Biochemist: The target is a bacterial DUF3892 domain-containing protein, or possibly one domain of it: MTEIEITGIRKDNGNHENPFEAISHYRWVQHGTDNGGISPRLKVVGWLDDGVKAYVERVRPRAYCYVNTSRNGTRFLQTEADATEQNNLLKLPEV

The starting design is an antibody Fv: VH: EVQLEESGPELVRPGTSVKISCKASGYDFLKGLIGWVKQRPGHGFEWIGDILPELGIATNNEKFRGKAILTADTSSSTAYMQLSSLTSEDSAVYFCARGAEPGIRYGYWGQGTSVTVSS VL: DIVLTQAAFSNPVTLGASASISCRSSKSVVRGNGVTLLYWYLQKPGQSPQLLIYQASNRASGAPDRFSGSGSGTDFTLRISRVEAEDVGVYYCAQDYSVTITFGGGTKLEIK

Modelled complex:
Amino acid sequence: MTEIEITGIRKDNGNHENPFEAISHYRWVQHGTDNGGISPRLKVVGWLDDGVKAYVERVRPRAYCYVNTSRNGTRFLQTEADATEQNNLLKLPEV
Amino acid sequence: EVQLEESGPELVRPGTSVKISCKASGYDFLKGLIGWVKQRPGHGFEWIGDILPELGIATNNEKFRGKAILTADTSSSTAYMQLSSLTSEDSAVYFCARGAEPGIRYGYWGQGTSVTVSS
Amino acid sequence: DIVLTQAAFSNPVTLGASASISCRSSKSVVRGNGVTLLYWYLQKPGQSPQLLIYQASNRASGAPDRFSGSGSGTDFTLRISRVEAEDVGVYYCAQDYSVTITFGGGTKLEIK
């Protein structure tokens, strides 16, 4: 499947007003396959640009991601607002 | 220029399988999904699934789980769809398609492959 | 699955007149960043679909400027100013908001 779960984040050591900009990598897995890894933010953003569906499921139901852009022009993943704070990417384990 | 060239028409018997190809050119095949869409007269379009050639993995519409298998050969820039256990319900025109630009769905389409399942 | 509903036929129009085609979605197709994931396609007889409008209102490259799209989270309209004979075909809306991409049933444009 081209649907992936985002299961973790890796942060850089930068000083960021927007905490989503601090995420340098996402850990992801594609269930039902052996595919997964830790990939740079812009690589994963590129996959969503190409039509890949990504979600966070710390709790049910899962929250799907979309690409957002900060005031600084930085592109990053964010979960839909109705996913509430429970499936927020920033709450994922650091890897 | 982006082009998607599908394989020719198929006339097949029930219970067999068929494999349709979609040769891509004019862009980096590793970037972007190739989607597959079924069109039957009077039934409109049904999305079958997508494949991401970079990862070699596919997503199927649940309705097509077990019916359609999507693959890609990056060395030939060709996507494939195999339909199995064919019935008359599988008689249709099948399109491959890809995005027009990053973030923009299906802007380039193949010419369509007619599959006719005849008993 | 998100259901997209279209009437099967437009009201017949005279060449050079304007036409409108409606699409109604069973759920909102607006992403959290405000982007509306609704598309319009034209399939002319014997041809592959052609993308006309993406994101509800943006004209695709190669689409004539007489085509325009509008709408809100569930109600969408494709407008064709100055209809030409080459505009004959079936118009489909489609959404890519949900995991499963879905299409409307299509609206056939009829010319008087």

How does it sit?

Structural biologist: The structures and outcomes here all come from computer prediction, and none has been confirmed by experiment. Numbering runs sequentially along each chain, not by an antibody scheme. The heavy-chain loops cover the target's first residues, its Trp28 and Gln30, and the stretch from Trp47 to Val52. The light-chain loops face the target's Lys53, Tyr64, Tyr66 and Glu80.

Biochemist: What does heavy-chain Leu33 to Lys do in the first trial?

Structural biologist: The leucine rests against the target's Thr2, Asp50, Gly51 and Val52. With lysine, predicted affinity is far lower, and no reliable pose emerges. Burying a charge in this close-packed spot is probably costly, even near an aspartate.

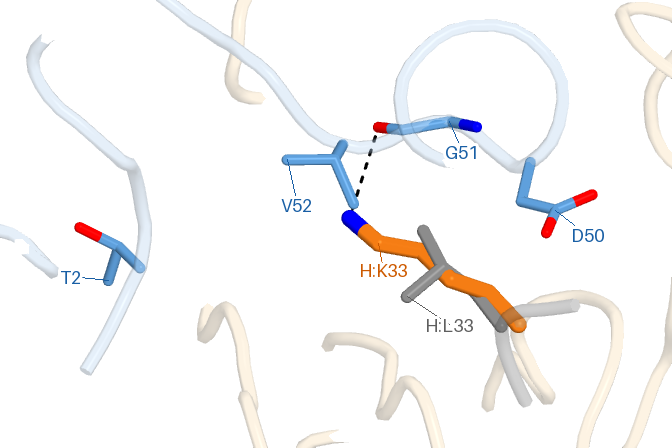
Heavy-chain Leu33 to Lys beside target Thr2, Asp50, Gly51 and Val52, with the old side chain gray, the new one orange and the target's residues blue. Throughout, dashed lines are the polar contacts of just the one model drawn; a bond that most other predictions lack is treated as absent in the text.

Biochemist: And heavy-chain Gly32 to Ile together with light-chain Gly32 to Gln?

Structural biologist: Both glycines make backbone hydrogen bonds, the heavy-chain one to target Asp50 and the light-chain one to target Glu80. The pair is predicted to bind far worse and cannot be placed with confidence. Side chains may crowd these close approaches, but either change could be responsible.

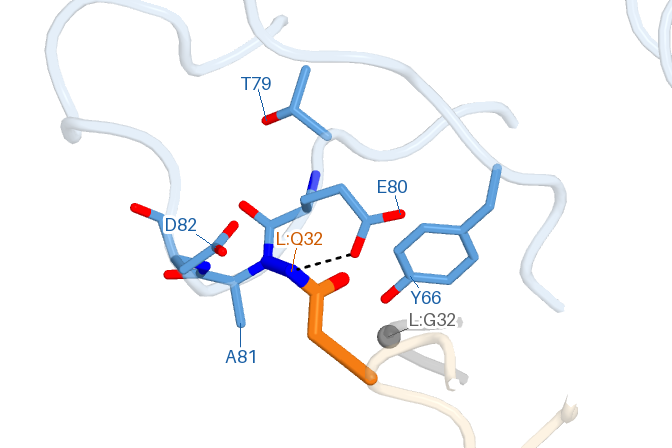
Light-chain Gly32 to Gln near target Tyr66, Thr79, Glu80, Ala81 and Asp82.

Biochemist: What about light-chain Arg31 to Tyr?

Structural biologist: The arginine lies against target Tyr66 and forms a salt bridge with Glu80, though it is also near the positive Lys53. The predicted effect is negative, and the pose becomes uncertain. Losing the salt bridge may outweigh any relief from repulsion.

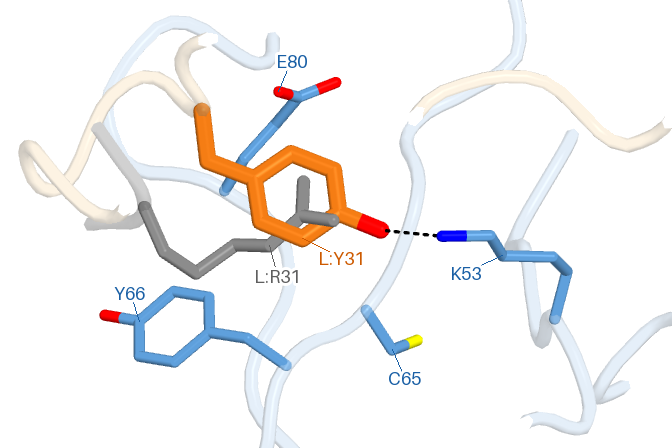
Light-chain Arg31 to Tyr with target Lys53, Cys65, Tyr66 and Glu80.

Biochemist: How does light-chain Asn33 to Leu fare?

Structural biologist: The asparagine touches target Tyr66 and hydrogen-bonds to the backbone of Val67. Leucine is predicted to bind worse, with no dependable placement. It is similar in size but has no polar group to offer that backbone, which may be the reason.

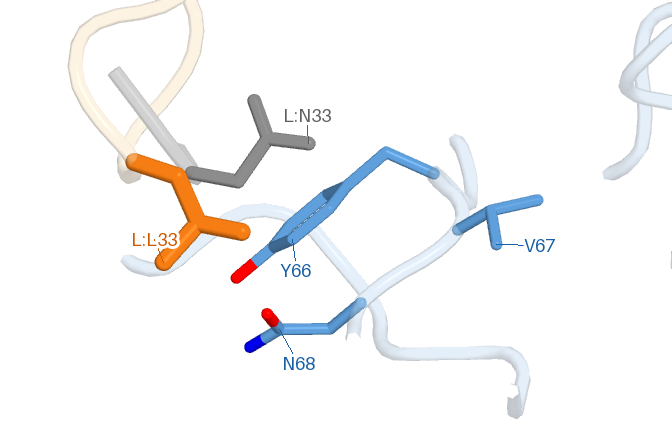
Light-chain Asn33 to Leu, laid onto the earlier design's pose, near target Tyr66, Val67 and Asn68.

Biochemist: Suppose heavy-chain Leu33 goes to Val.

Structural biologist: This is the leucine against the target's Thr2 and Asp50 to Val52. Predicted affinity is about the same, so leucine stays. Valine no longer reaches Thr2 or Val52, but it still meets Asp50 and Gly51 and adds a backbone hydrogen bond with Asp50. A smaller aliphatic residue seems acceptable.

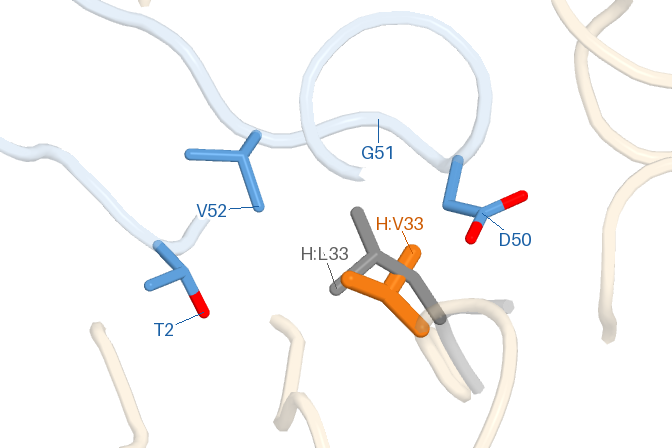
Heavy-chain Leu33 to Val beside target Thr2, Asp50, Gly51 and Val52.

Biochemist: What happens with heavy-chain Asp50 to Tyr?

Structural biologist: That aspartate only grazes target Thr2. The predicted effect is neutral, and the change is not kept. The tyrosine reaches target Val52, and light-chain Val99 picks up target Glu3, but the extra packing apparently adds little.

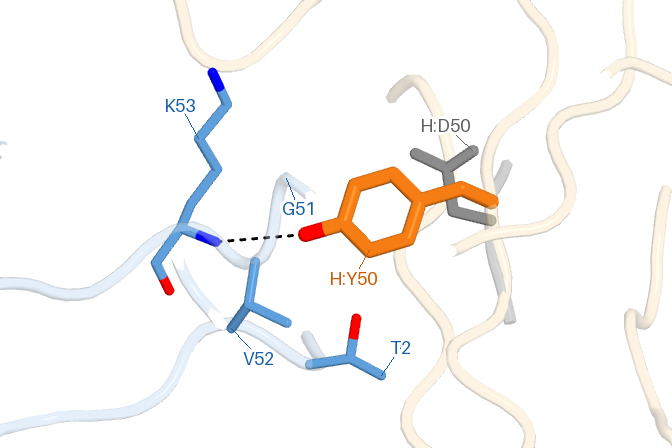
Heavy-chain Asp50 to Tyr near target Thr2, Gly51, Val52 and Lys53.

Biochemist: And heavy-chain Gly32 to Ser, by itself?

Structural biologist: The glycine's backbone bonds to target Asp50. With serine, predicted affinity is lower and the docking is unclear. Even a small side chain may lack room, or the loop may need a backbone shape that glycine adopts most easily.

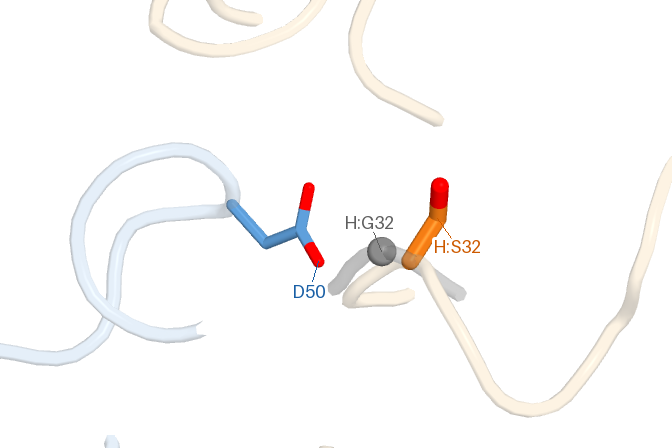
Heavy-chain Gly32 to Ser next to target Asp50.

Biochemist: What does light-chain Ser98 to Thr bring?

Structural biologist: The serine just brushes target Lys53. The variant is predicted to bind about equally well, so serine remains. Threonine is just as peripheral, which probably explains the result. Elsewhere, heavy-chain Trp47 and Asp50 meet target Met1, and that aspartate bonds to the backbone of target Thr2, while heavy-chain Thr59 stops packing against Thr2.

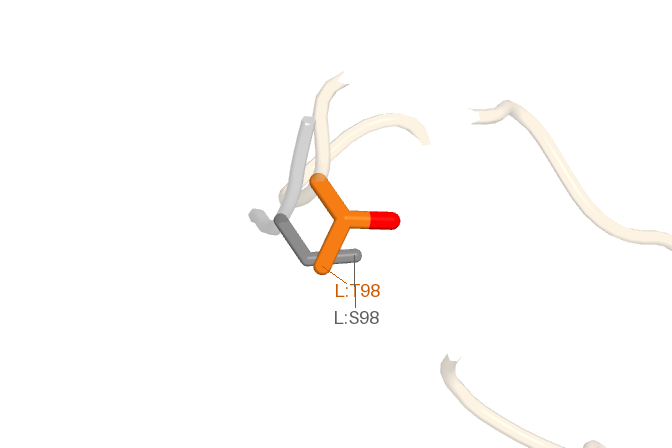
Light-chain Ser98 to Thr, with no target residue close enough to be drawn.

Biochemist: How about heavy-chain Gly32 to His?

Structural biologist: Again the existing contact is the backbone bond to target Asp50. The predicted effect is negative, with no trustworthy pose. Histidine and serine differ greatly in size, so their shared result suggests that glycine itself matters.

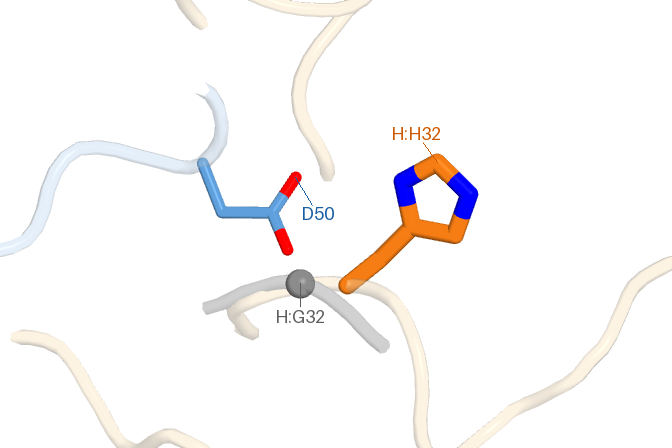
Heavy-chain Gly32 to His next to target Asp50.

Biochemist: What follows from heavy-chain Glu54 to Ile?

Structural biologist: The glutamate forms a salt bridge with target Lys43 and a hydrogen bond to target Trp47. Isoleucine is predicted to bind worse, and the complex is poorly defined. Its hydrocarbon side chain can make neither interaction, a likely cause.

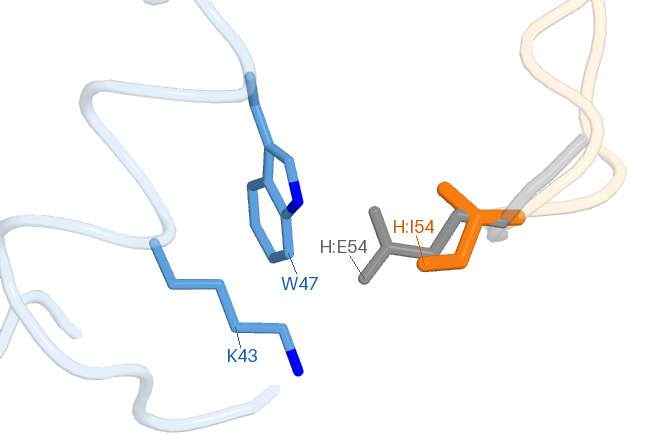
Heavy-chain Glu54 to Ile with target Lys43 and Trp47.

Biochemist: Take heavy-chain Leu33 to Phe along with heavy-chain Leu55 to Ile.

Structural biologist: Leu33 sits against the target's Thr2 and Asp50 to Val52, and Leu55 against the target's Trp28 and Trp47. Predicted affinity drops, and no convincing arrangement appears. The ring may be too bulky, or isoleucine's branching may fit the tryptophans poorly; this trial cannot separate the two.

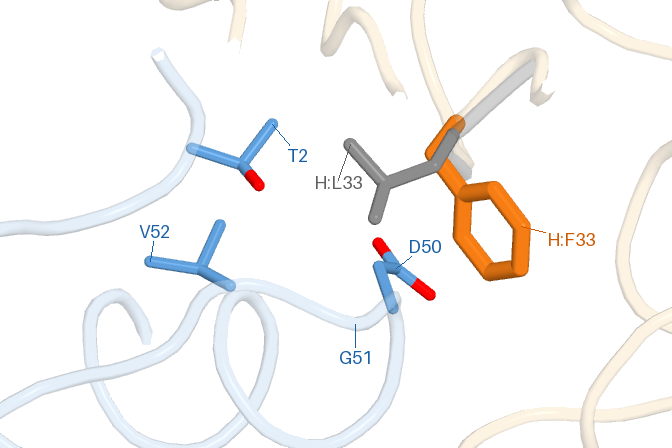
Heavy-chain Leu33 to Phe beside target Thr2, Asp50, Gly51 and Val52.

Biochemist: And heavy-chain Ile57 to Trp?

Structural biologist: The isoleucine touches only target Gln30. Tryptophan is predicted to bind better, and this becomes the working design. Its ring spreads over the target's Ile4, Trp28, Gln30 and Trp47 and hydrogen-bonds to Gln30, apparently covering a largely hydrophobic patch beyond isoleucine's reach. Heavy-chain Leu33 also gains a backbone bond with target Asp50.

There are losses too. Heavy-chain Glu54 gives up its bond to target Trp47, heavy-chain Leu55 leaves target Trp28, and light-chain Asn33 releases target Val67, so those contacts appear dispensable in this setting.

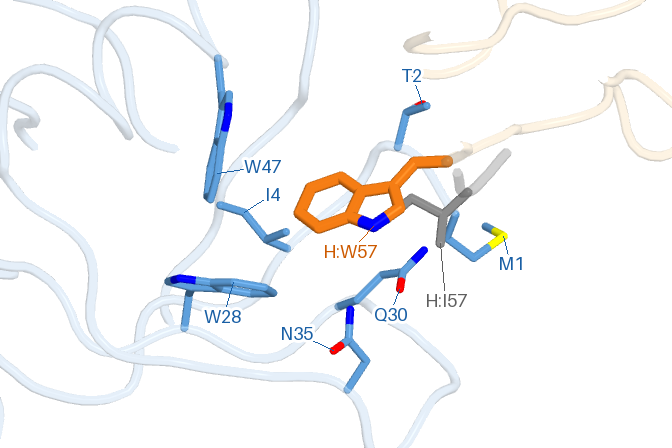
Heavy-chain Ile57 to Trp among target residues including Ile4, Trp28, Gln30 and Trp47.

Biochemist: On that design, what do heavy-chain Ala58 to Val and Thr59 to Ala do?

Structural biologist: Ala58 makes a backbone hydrogen bond with target Met1, while Thr59 lies against target Met1 and Thr2 and hydrogen-bonds to the latter. The predicted effect is positive, and both changes join the working design. Val58 only skims target Thr2 and Gln30, Ala59 keeps the packing on Met1 and Thr2, and heavy-chain Trp57 loses its bond to Gln30. These contacts do not explain the gain, and neither change can be credited alone.

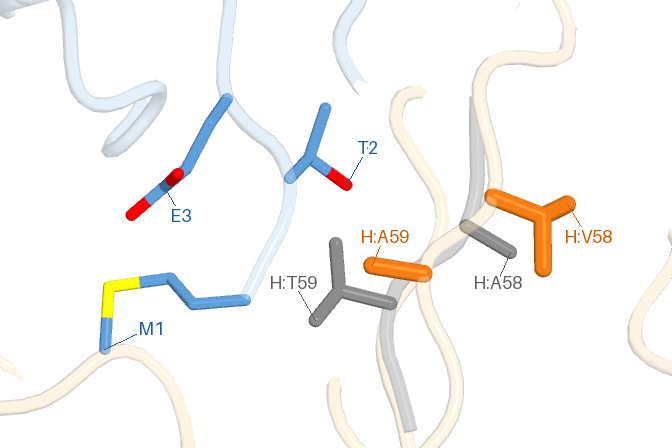
Heavy-chain Thr59 to Ala and Ala58 to Val near target Met1, Thr2 and Glu3.

Biochemist: What about light-chain Asn33 to Asp with light-chain Ser98 to Ala?

Structural biologist: Asn33 now simply rests on target Tyr66, and Ser98 is at the fringe of target Met1. Predicted affinity is lower than for the working design. Asp33 still meets Tyr66, and Ala98 remains marginal. Light-chain Arg31 shifts from target Tyr64 to Tyr66, and heavy-chain Leu33 trades packing on target Thr2 for Asp50. A new negative charge in the loop facing target Glu80 might be unfavorable, but the changes are not tested separately.

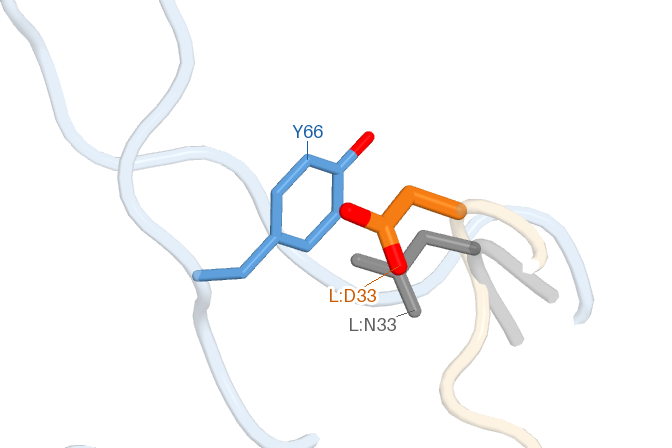
Light-chain Asn33 to Asp against target Tyr66.

Biochemist: And heavy-chain Ala59 to Glu with light-chain Tyr97 to Trp?

Structural biologist: Ala59 is tucked against target Met1 and Thr2, while Tyr97 has only a glancing contact with target Lys53. This variant is predicted to bind far worse and finds no settled pose. A long acidic side chain could crowd the target's N-terminus and repel its Glu3, although the tryptophan may also contribute.

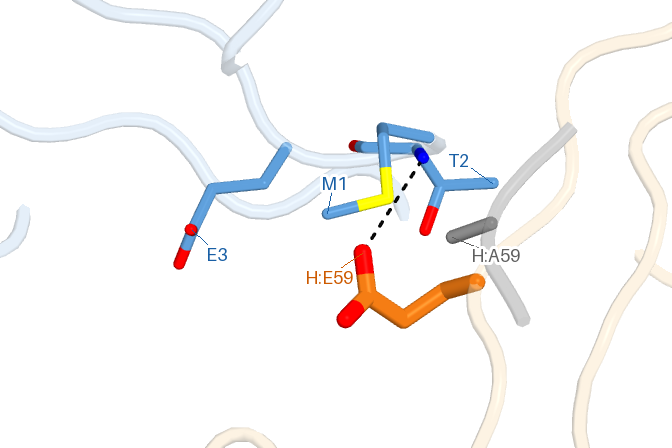
Heavy-chain Ala59 to Glu near target Met1, Thr2 and Glu3.

Biochemist: What does heavy-chain Trp57 to Leu show?

Structural biologist: The tryptophan now spans the target's Thr2, Ile4, Trp28, Gln30 and Trp47. The predicted effect is negative, so it stays. Leucine reaches only Gln30, as isoleucine did. Heavy-chain Glu54 and Leu55 regain their contacts with target Trp47 and Trp28 respectively, but heavy-chain Leu33 loses its backbone bond with target Asp50. The broad ring seems to matter more than hydrophobicity alone.

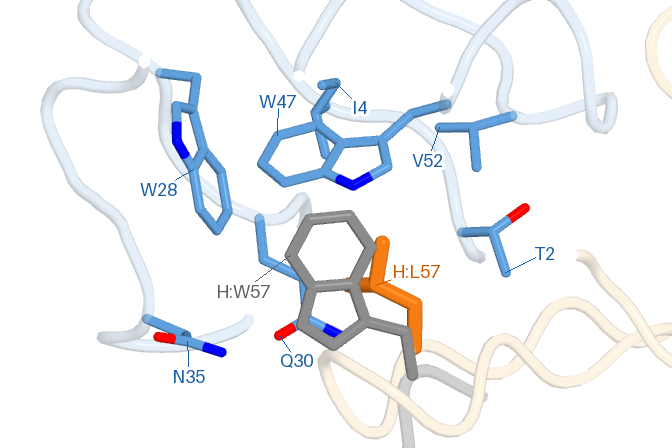
Heavy-chain Trp57 to Leu among target residues including Thr2, Ile4, Trp28, Gln30 and Trp47.

Biochemist: How does light-chain Val99 to Ser come out?

Structural biologist: The valine has a backbone hydrogen bond with target Met1 and presses against target Glu3. With serine, predicted affinity is far higher, and the change is kept. The backbone bond remains, and serine adds hydrogen bonds to target Glu3 and Tyr64. A hydroxyl probably satisfies polar groups that valine could only cover.

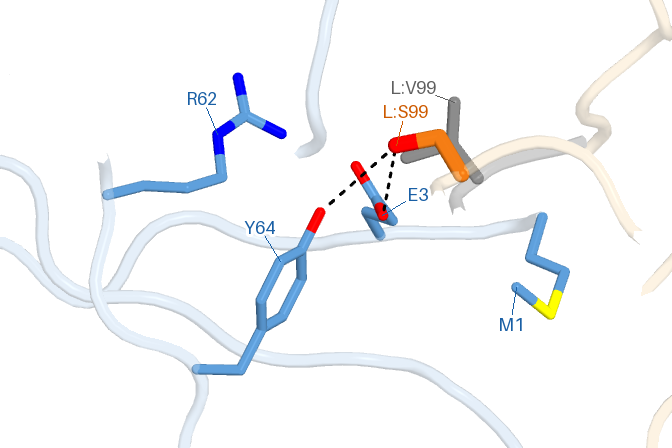
Light-chain Val99 to Ser with target Met1, Glu3, Arg62 and Tyr64.

Biochemist: Which design is best overall?

Structural biologist: The one carrying heavy-chain Ile57 to Trp, Ala58 to Val and Thr59 to Ala, plus light-chain Val99 to Ser. It is predicted to bind far better than the start, with a confidently modelled interface.

Its sequence is: VH: EVQLEESGPELVRPGTSVKISCKASGYDFLKGLIGWVKQRPGHGFEWIGDILPELGWVANNEKFRGKAILTADTSSSTAYMQLSSLTSEDSAVYFCARGAEPGIRYGYWGQGTSVTVSS VL: DIVLTQAAFSNPVTLGASASISCRSSKSVVRGNGVTLLYWYLQKPGQSPQLLIYQASNRASGAPDRFSGSGSGTDFTLRISRVEAEDVGVYYCAQDYSSTITFGGGTKLEIK

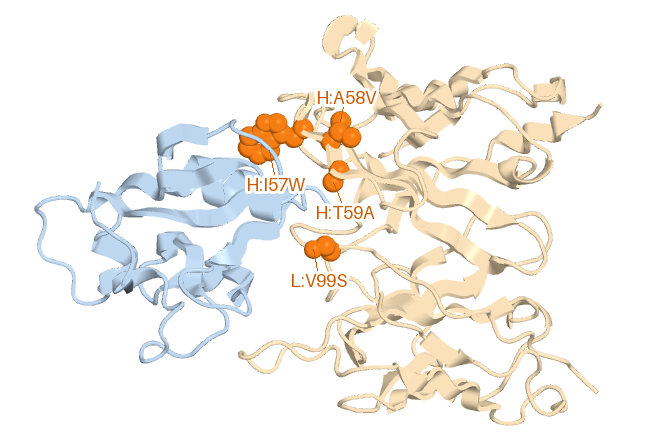
The whole final complex, with the target pale blue, the binder pale orange and the side chains that differ from the start as orange spheres.

Biochemist: So what does this target want from a binder?

Structural biologist: The predictions favor a broad aromatic ring at heavy-chain 57, over the target's Ile4, Trp28, Gln30 and Trp47, and a small hydroxyl side chain at light-chain 99, between the target's Glu3 and Tyr64. Both chains enclose the target's N-terminus, where heavy-chain Val58 and Ala59 are favored as a pair. Along the target's Asp50 to Val52, the preference is for glycine at heavy-chain 32 and a modest aliphatic residue, leucine or valine, at heavy-chain 33.

They also favor keeping heavy-chain Glu54 and light-chain Arg31 and Asn33 over the hydrophobic or aromatic replacements tried, although the salt bridges of the first two are absent from the final model. They argue against a side chain at heavy-chain 32, lysine at heavy-chain 33 and a smaller aliphatic residue at heavy-chain 57. More tentatively, since these come from paired changes, they disfavor acidic residues at heavy-chain 59 and light-chain 33, and replacing light-chain Gly32.